The target was small nuclear ribonucleoprotein Sm D2, one of the proteins that form the Sm ring of the eukaryotic spliceosome. The site combined a helix with neighbouring beta strands, where leucines and valines lay among lysines and arginines.

Target sequence: MDNPAELLNKDKSTLTDVELQKLEEYEFSHGPLSLLQRAVQNHTQVLISCRNNKKLLARVKAFDRHSNMVLENVKEMWTEKTKTASGKPGKTVTKDRFISKMFLRGDTVILVVSA

The binder was a nanobody of 126 residues, starting from this sequence: QVQLVESGGGLVQAGGSLRLSCAASGRISSGHVMGWYRQAPGKQRELVAAILSEDDMWYGDFVKGRFTISRGNAKNTVYLQMNSLSVEDTAVYYCAAIGALRITGGRITAKPYSYWGQGTQVTVSS

Here is the predicted structure of the unmutated complex.
């Protein structure tokens, strides 16, 4: 069997279904998305920064090459500022909520951090 | 290629404070996510705090506002100010350059691996 890295150099139209599966597995293990593959395999959490100023702490159940994700046990977090009686900005408070399962579109993701 | 050296650990009484410092060498830039983890005996390692910028910080639930992460002006030094310490905070604290991926305009760029310091012991006595 050829080294999976060698398949990257071939025209995909020439590959068998088995070779295409092996190439996909190699790319998920060694490419930019390897962080997500390891999180799925090791059942570990990630921290996700989203474009809507929300941060998520979650377990990744599944993902695809566009960074769409199925997430479980999601802690969604954000901050708000309180107001004092004088109208001056008060302290920053952290808010959160729990989401048992959600689909996250890849286009909303800014940053994924290993937890 | 990346080396991380922690300092500032030690023995402190409950209710006290410590400031941990981490010096990074090698190719560390403002684009790296830096942070602190801790591990107590018999427990899994857990995130204490992480920082990309002053607008992008994360804290573990157990922190409850007691700790503050920051970066030095040169961005290769990371600090953890720990206040109101309790015996449950006793652990080895590790500095890390934390694995991350970034998505910009549909393109994915990554520093997918974390790098770890040797750790510094923090012990909180009653």
């Amino acid at each position: 069997m050829d080294n999976p890295a060698e398949l990257l150099n071939k025209d995909k139209s020439t590959l068998t279904d088995v070779e295409l599966q092996k190439l996909e597995e190699y790319e998920f293990s060694h490419g930019p998305l390897s962080l997500l593959q390891r999180a799925v395999q090791n059942h570990t959490q990630v921290l996700i920064s989203c474009r809507n100023n929300k941060k998520l702490l979650a377990r990744v159940k599944a993902f695809d090459r566009h960074s769409n994700m199925v997430l479980e046990n999601v802690k969604e977090m954000w901050t708000e500022k309180t107001k004092t009686a004088s109208g001056k900005p008060g302290k920053t408070v952290t808010k959160d909520r729990f989401i048992s399962k959600m689909f996250l579109r890849g286009d909303t993701v800014i940053l994924v951090v290993s937890a | 290629q990346v080396q991380l050296v922690e300092s500032g650990g030690g023995l402190v009484q409950a209710g006290g404070s410590l400031r941990l410092s981490c010096a990074a060498s090698g190719r560390i830039s403002s684009g790296h996510v830096m942070g602190w983890y801790r591990q107590a005996p018999g427990k899994q390692r857990e995130l204490v705090a992480a920082i990309l910028s002053e607008d992008d910080m994360w804290y573990g639930d157990f922190v409850k506002g007691r700790f503050t992460i920051s970066r030095g002006n040169a961005k290769n030094t990371v600090y953890l100010q720990m206040n109101s310490l309790s015996v449950e905070d006793t652990a080895v604290y590790y500095c890390a350059a934390i694995g991350a991926l970034r998505i910009t305009g549909g393109r994915i760029t990554a520093k997918p691996y974390s790098y770890w310091g040797q750790g510094t012991q923090v012990t909180v006595s009653s």

All structures and binding effects described here were predicted by a model, and none is an experimental finding. Residues are numbered sequentially along each chain, without an antibody numbering scheme.

At the start, the binder's CDR3 loop ran along the target's last strand, making backbone hydrogen bonds to target Ile110, Val112 and Ser114, while Trp58 of CDR2 lay across the sheet. Each step edited the current lead, meaning the best design up to that point.

## Step 1: A110L+P112W

In CDR3, Ala110 rested against target Pro32, and the backbone of Pro112 hydrogen-bonded to target Arg38. Once A110L+P112W was made, the predicted interaction was undermined, and the starting design remained the lead.

The variant could not be placed reliably on the target. Two larger side chains may have crowded the helix, but neither could be blamed individually.

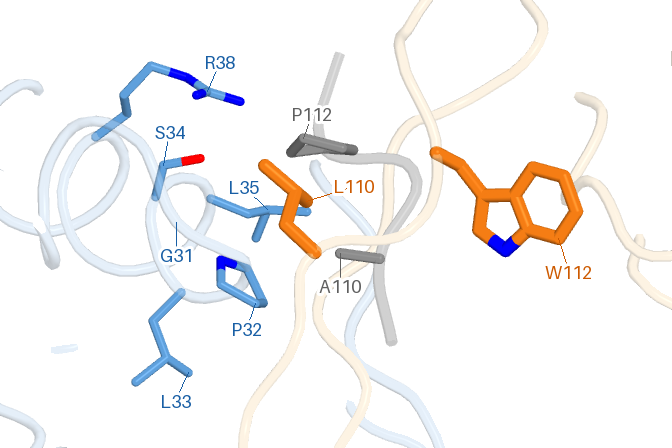
A110L+P112W laid onto the earlier pose near target Pro32, Leu35 and Arg38, with old side chains gray, new ones orange and target residues blue. Only one of the repeated predictions is pictured each time, with dashes for its possible hydrogen bonds; some don't hold up in repeat predictions, and the text doesn't count them.

## Step 2: T104G+I108R

Thr104 of CDR3 only grazed target Arg51, whereas binder Ile108 sat against target Pro32 and Leu33. Against the current lead, T104G+I108R likely lost on predicted binding, and it was dropped.

Arg108 kept those contacts and hydrogen-bonded to the backbone of target Arg65, but binder Ile103 lost its bond to target Arg51. Either a charge beside a nonpolar patch or a loop loosened by glycine could have been responsible.

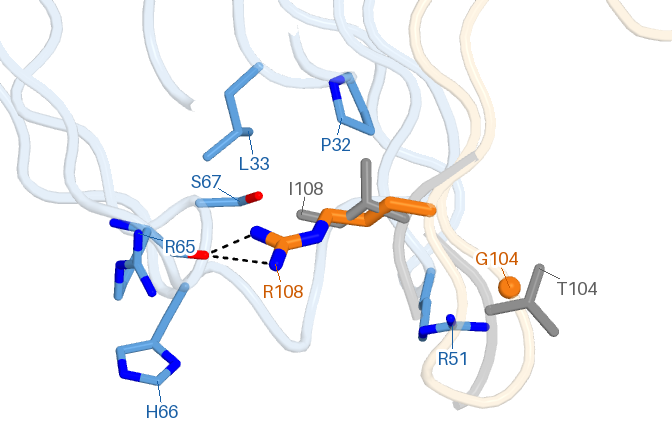
T104G+I108R with target Pro32, Leu33, Arg51 and Arg65.

## Step 3: A100F+Y113K

In CDR3, Ala100 touched target Val113, and Tyr113 leaned on target Arg38. Predicted affinity for the A100F+Y113K variant went up, making it the current lead.

Phe100 reached target Leu111 as well as Val113, while Lys113 had no lasting partner. Binder Asp56 gained a salt bridge to target Lys55, and binder Asp61 lost one to target Lys75. This step alone could not show which edit helped.

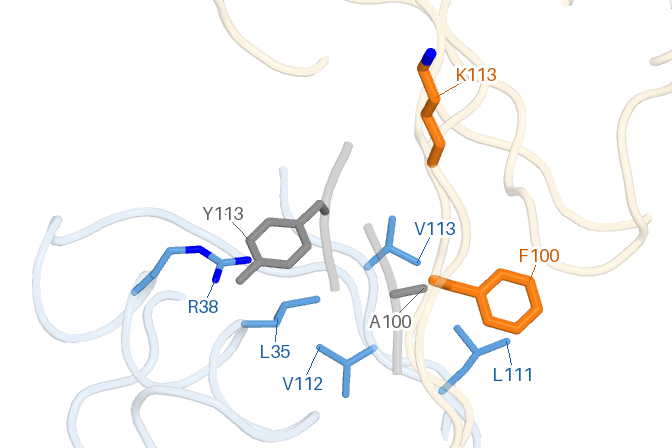
A100F+Y113K with target Arg38, Leu111 and Val113.

## Step 4: G99S

Gly99 of CDR3 made only glancing contact with target Val113. In the model, the G99S variant seemed to bind less strongly than the current lead, so glycine stayed.

Ser99 formed a backbone hydrogen bond with target Ser114, but binder Trp58 lost its bond to target Leu56, and CDR3 lost packing against target Pro32 and Leu35. The local gain may have pulled other contacts out of place.

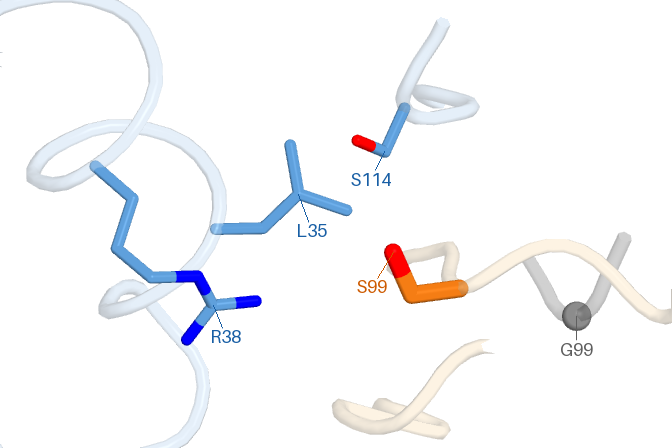
G99S with target Leu35, Arg38 and Ser114.

## Step 5: W58F

Trp58 of CDR2 covered target Leu47, Ile48, Ser49, Lys55, Met77 and Leu111, and hydrogen-bonded to the target backbone at Ile48 and Leu56. In terms of predicted binding, W58F made the binder inferior to the current lead, and it was discarded.

Of those partners, Phe58 retained only Leu47 and Met77. Phenylalanine is smaller than tryptophan and has no ring NH to donate a hydrogen bond, which probably accounted for the loss.

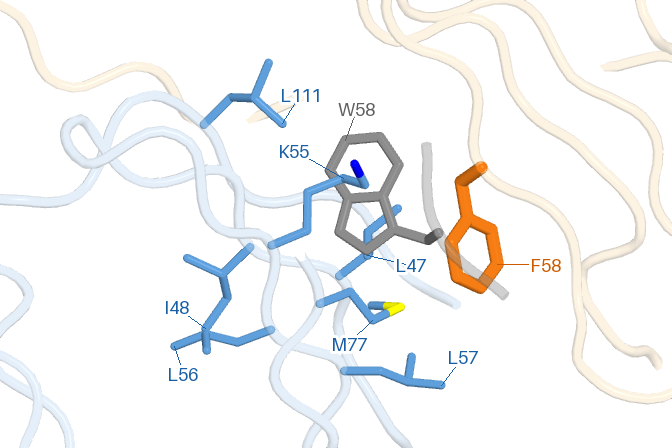
W58F with target Leu47, Ile48, Lys55, Leu56 and Met77.

## Step 6: D56E+K111W

Asp56 of CDR2 formed a salt bridge with target Lys55, and Lys111 of CDR3 lay against target Leu35. Predicted affinity after D56E+K111W was greatly reduced, and neither edit was kept.

Glu56 preserved the salt bridge, but Trp111 settled on target Gly31 and Pro32, and the whole binder shifted. The bulky ring may have displaced it, although the edits were not tested separately.

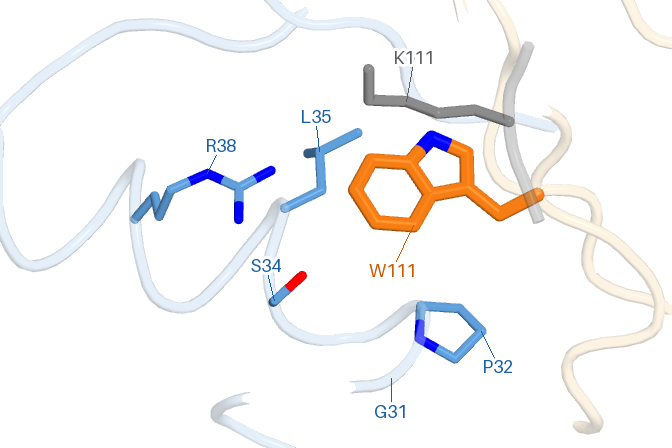
K111W with target Gly31, Pro32 and Leu35.

## Step 7: F100A

Phe100 of CDR3 contacted target Leu111 and Val113. Once F100A restored the original alanine, the predicted interaction was strengthened, and this variant became the current lead.

Ala100 still touched target Leu111, and binder Arg102 now joined it there, perhaps because the ring no longer stood in the way. The lead differed from the start only by Y113K, so that edit earned the credit for step 3, though no direct contact explained its benefit.

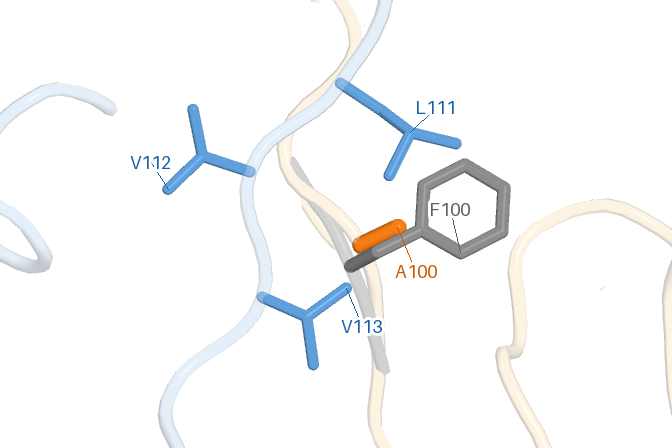
F100A with target Leu111, Val112 and Val113.

## Step 8: W58F+L101F

Binder Trp58 still spanned the sheet, while Leu101 of CDR3 nestled against target Pro32 and Val112. Against the current lead, W58F+L101F likely tied on predicted binding, so the lead was retained.

Phe58 again made a reduced set of contacts. Phe101 kept the backbone bond to target Val112 and reached target Leu33 and Leu36. Fuller packing there may have offset the missing tryptophan, but L101F was never tried alone.

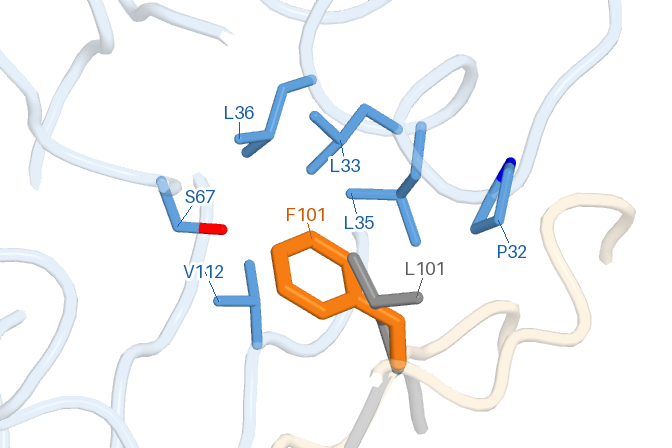
L101F with target Leu33, Leu36 and Val112.

## Step 9: G99S

Binder Gly99, still just brushing target Val113, was replaced again, this time with alanine as its neighbour at position 100. Predicted affinity for the G99S variant went down sharply, and the edit was set aside.

Ser99 only skimmed target Val112 and Val113 and made no hydrogen bond to the target, while binder Lys111 left target Leu35. These modest changes did not explain so large a drop.

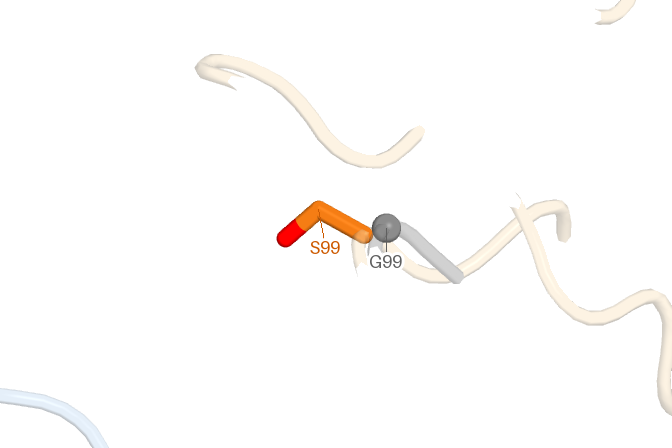
G99S, with no target residue near enough to be drawn.

## Step 10: A50I

Ala50 of CDR2 scarcely reached target Leu47. In terms of modelled binding, A50I left the binder on par with the current lead, and it was not carried forward.

Ile50 met target Val113, but the binder's framework Leu47 lost contact with target Leu47 and Leu57. The larger side chain apparently traded one area of hydrophobic packing for another.

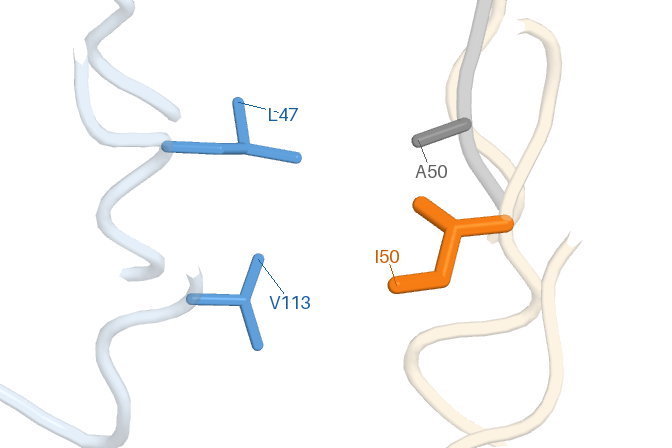
A50I with target Leu47 and Val113.

## Step 11: A100L

Ala100 of CDR3 sat against target Leu111. The A100L variant was predicted to bind far less strongly than the current lead, so alanine stayed.

No dependable bound arrangement emerged. A branched side chain may have fitted poorly so close to the target strand. Size alone was not a sufficient explanation, since the larger phenylalanine had been accommodated, albeit at a cost.

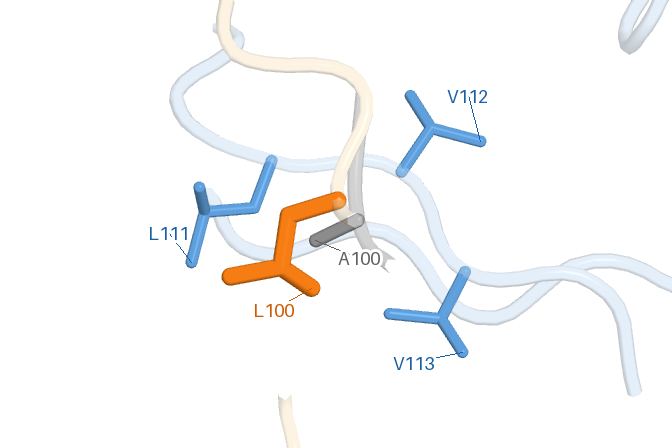
A100L with target Leu111, Val112 and Val113.

## Step 12: R102V

Arg102 of CDR3 also lay against target Leu111. Computed affinity after R102V was reduced, and arginine was kept.

Val102 hardly reached target Ile110 and Leu111, and binder Trp58 lost its contact with that leucine too. Arginine has a long hydrocarbon stem that can cover a nonpolar neighbour, and valine was probably too short to do the same.

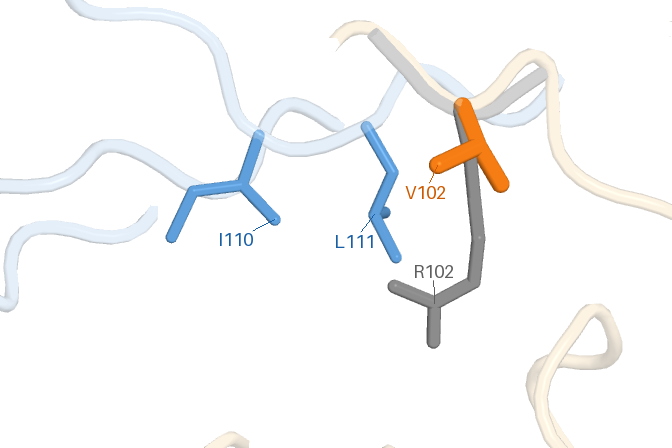
R102V with target Ile110 and Leu111.

## Step 13: D56E+A100G

Binder Asp56 paired with target Lys55, and binder Ala100 touched target Leu111. Once D56E+A100G was made, the modelled interaction was weakened, and the lead did not change.

Glu56 held the salt bridge and reached target Thr79, but Gly100 made only faint contacts, and binder Trp58 lost its hold on target Ile48. Removing the methyl group may have loosened CDR3, or the longer acid may have nudged CDR2.

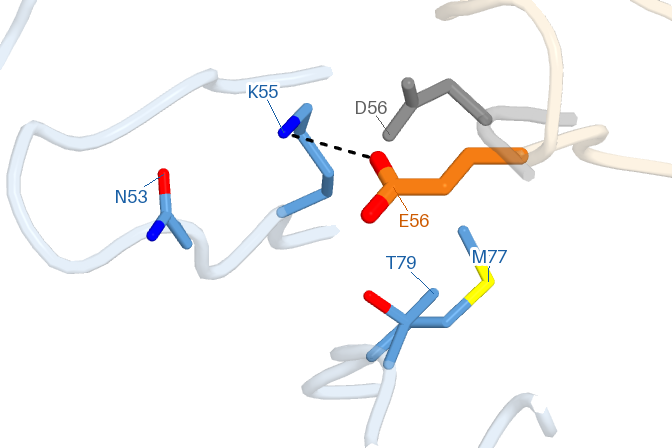
D56E, with the old binder laid onto the new pose, near target Lys55, Met77 and Thr79.

## Step 14: L101A

Leu101 of CDR3 contacted target Pro32 and Val112 and shared a backbone hydrogen bond with the latter. Against the current lead, L101A likely lost on predicted binding, and it was dropped.

Ala101 kept the hydrogen bond but lost the packing. Backbone pairing alone appeared insufficient here, where a larger nonpolar side chain could fill the space between helix and strand.

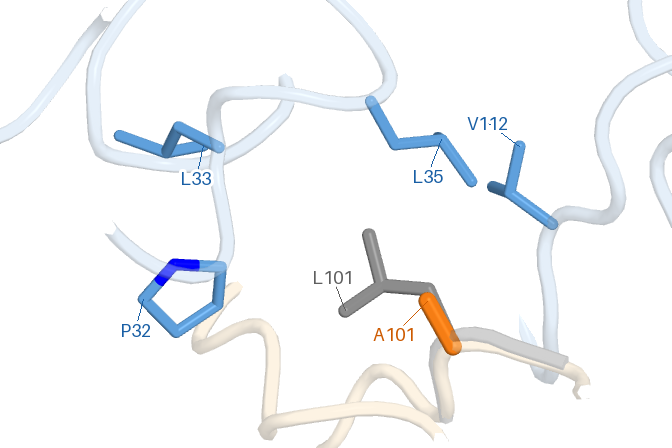
L101A with target Pro32, Leu33 and Val112.

## Step 15: I98M+G99S

In CDR3, Ile98 rested on target Val113, which binder Gly99 only brushed. Predicted affinity for the I98M+G99S variant went up, and it became the current lead.

Met98 spread across target Leu47, Val113, Ser114 and Ala115, while Ser99 bonded to the backbone of target Ser114 through both its own backbone and its side chain. G99S alone had done badly on the same lead in step 9, so methionine made the difference between those variants. Its flexible, unbranched chain may have both extended the packing and let serine align. Met98 was never tried with Gly99.

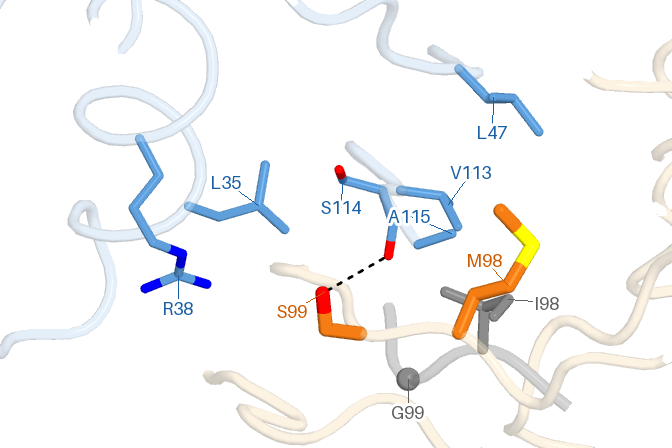
I98M+G99S with target Leu47, Val113, Ser114 and Ala115.

## Step 16: M98I+K111Q

Binder Met98 bridged target Leu47 and the end of the last strand, whereas binder Lys111 now had no consistent partner. In terms of predicted binding, M98I+K111Q made the binder far inferior to the current lead, and both edits were discarded.

Gln111 gained contacts with target Pro32 and Leu35, but Ile98 touched only target Val113, and binder Ser99 lost its side-chain hydrogen bond. This fitted the idea that serine depended on methionine, though K111Q could have contributed.

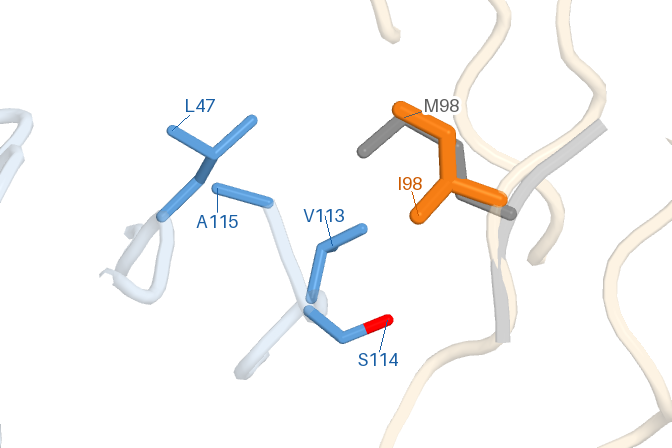
M98I with target Leu47, Val113, Ser114 and Ala115.

## Step 17: A110I

Ala110 of CDR3 rested against target Pro32. In the model, the A110I variant seemed to bind about as strongly as the current lead, which was retained.

Ile110 touched the same proline and nothing more, suggesting that there was room for the added bulk but little further surface for it to cover.

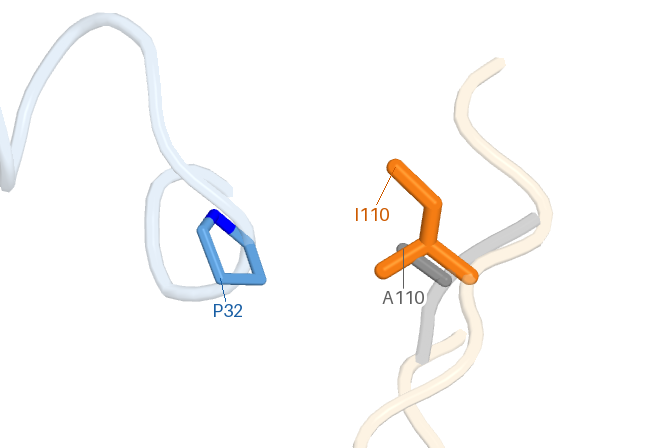
A110I with target Pro32.

## The resulting design and its interface

The best design overall came from step 15. It carried I98M+G99S+Y113K and was predicted to bind far better than the start.

Final sequence: QVQLVESGGGLVQAGGSLRLSCAASGRISSGHVMGWYRQAPGKQRELVAAILSEDDMWYGDFVKGRFTISRGNAKNTVYLQMNSLSVEDTAVYYCAAMSALRITGGRITAKPKSYWGQGTQVTVSS

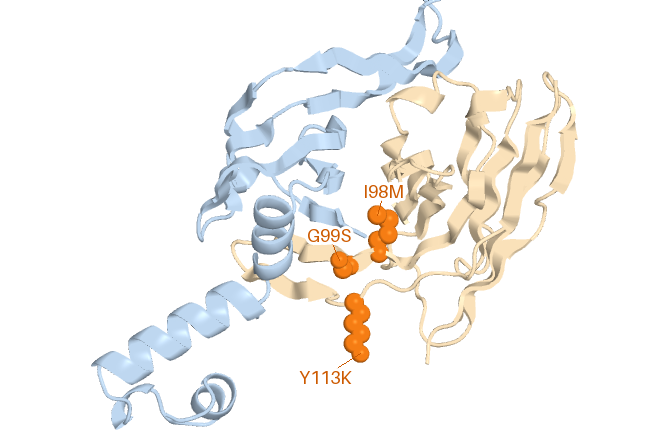
The whole final complex, with the target pale blue, the binder pale orange and the side chains changed from the start shown as orange spheres.

The predictions favored a CDR3 that paired its backbone with target Ile110, Val112 and Ser114. Along that stretch of the binder, they preferred a flexible methionine at 98 alongside serine at 99, a small alanine at 100, a substantial hydrophobic side chain at 101 and a long one, arginine, at 102. In CDR2, they favored Trp58 for its broad packing and hydrogen bonding, with Asp56 facing target Lys55. Binder Ile108 and Ala110 covered the area around target Pro32, and lysine was preferred to tyrosine at binder position 113 for reasons the contacts left open.

The predictions argued against serine at 99 beside isoleucine at 98, bulk at 100, and shrinking 58, 101 or 102 on its own. Larger side chains at 50 or at 110 to 112 brought no predicted gain in the variants tried, and new contacts were often offset by the loss of existing ones.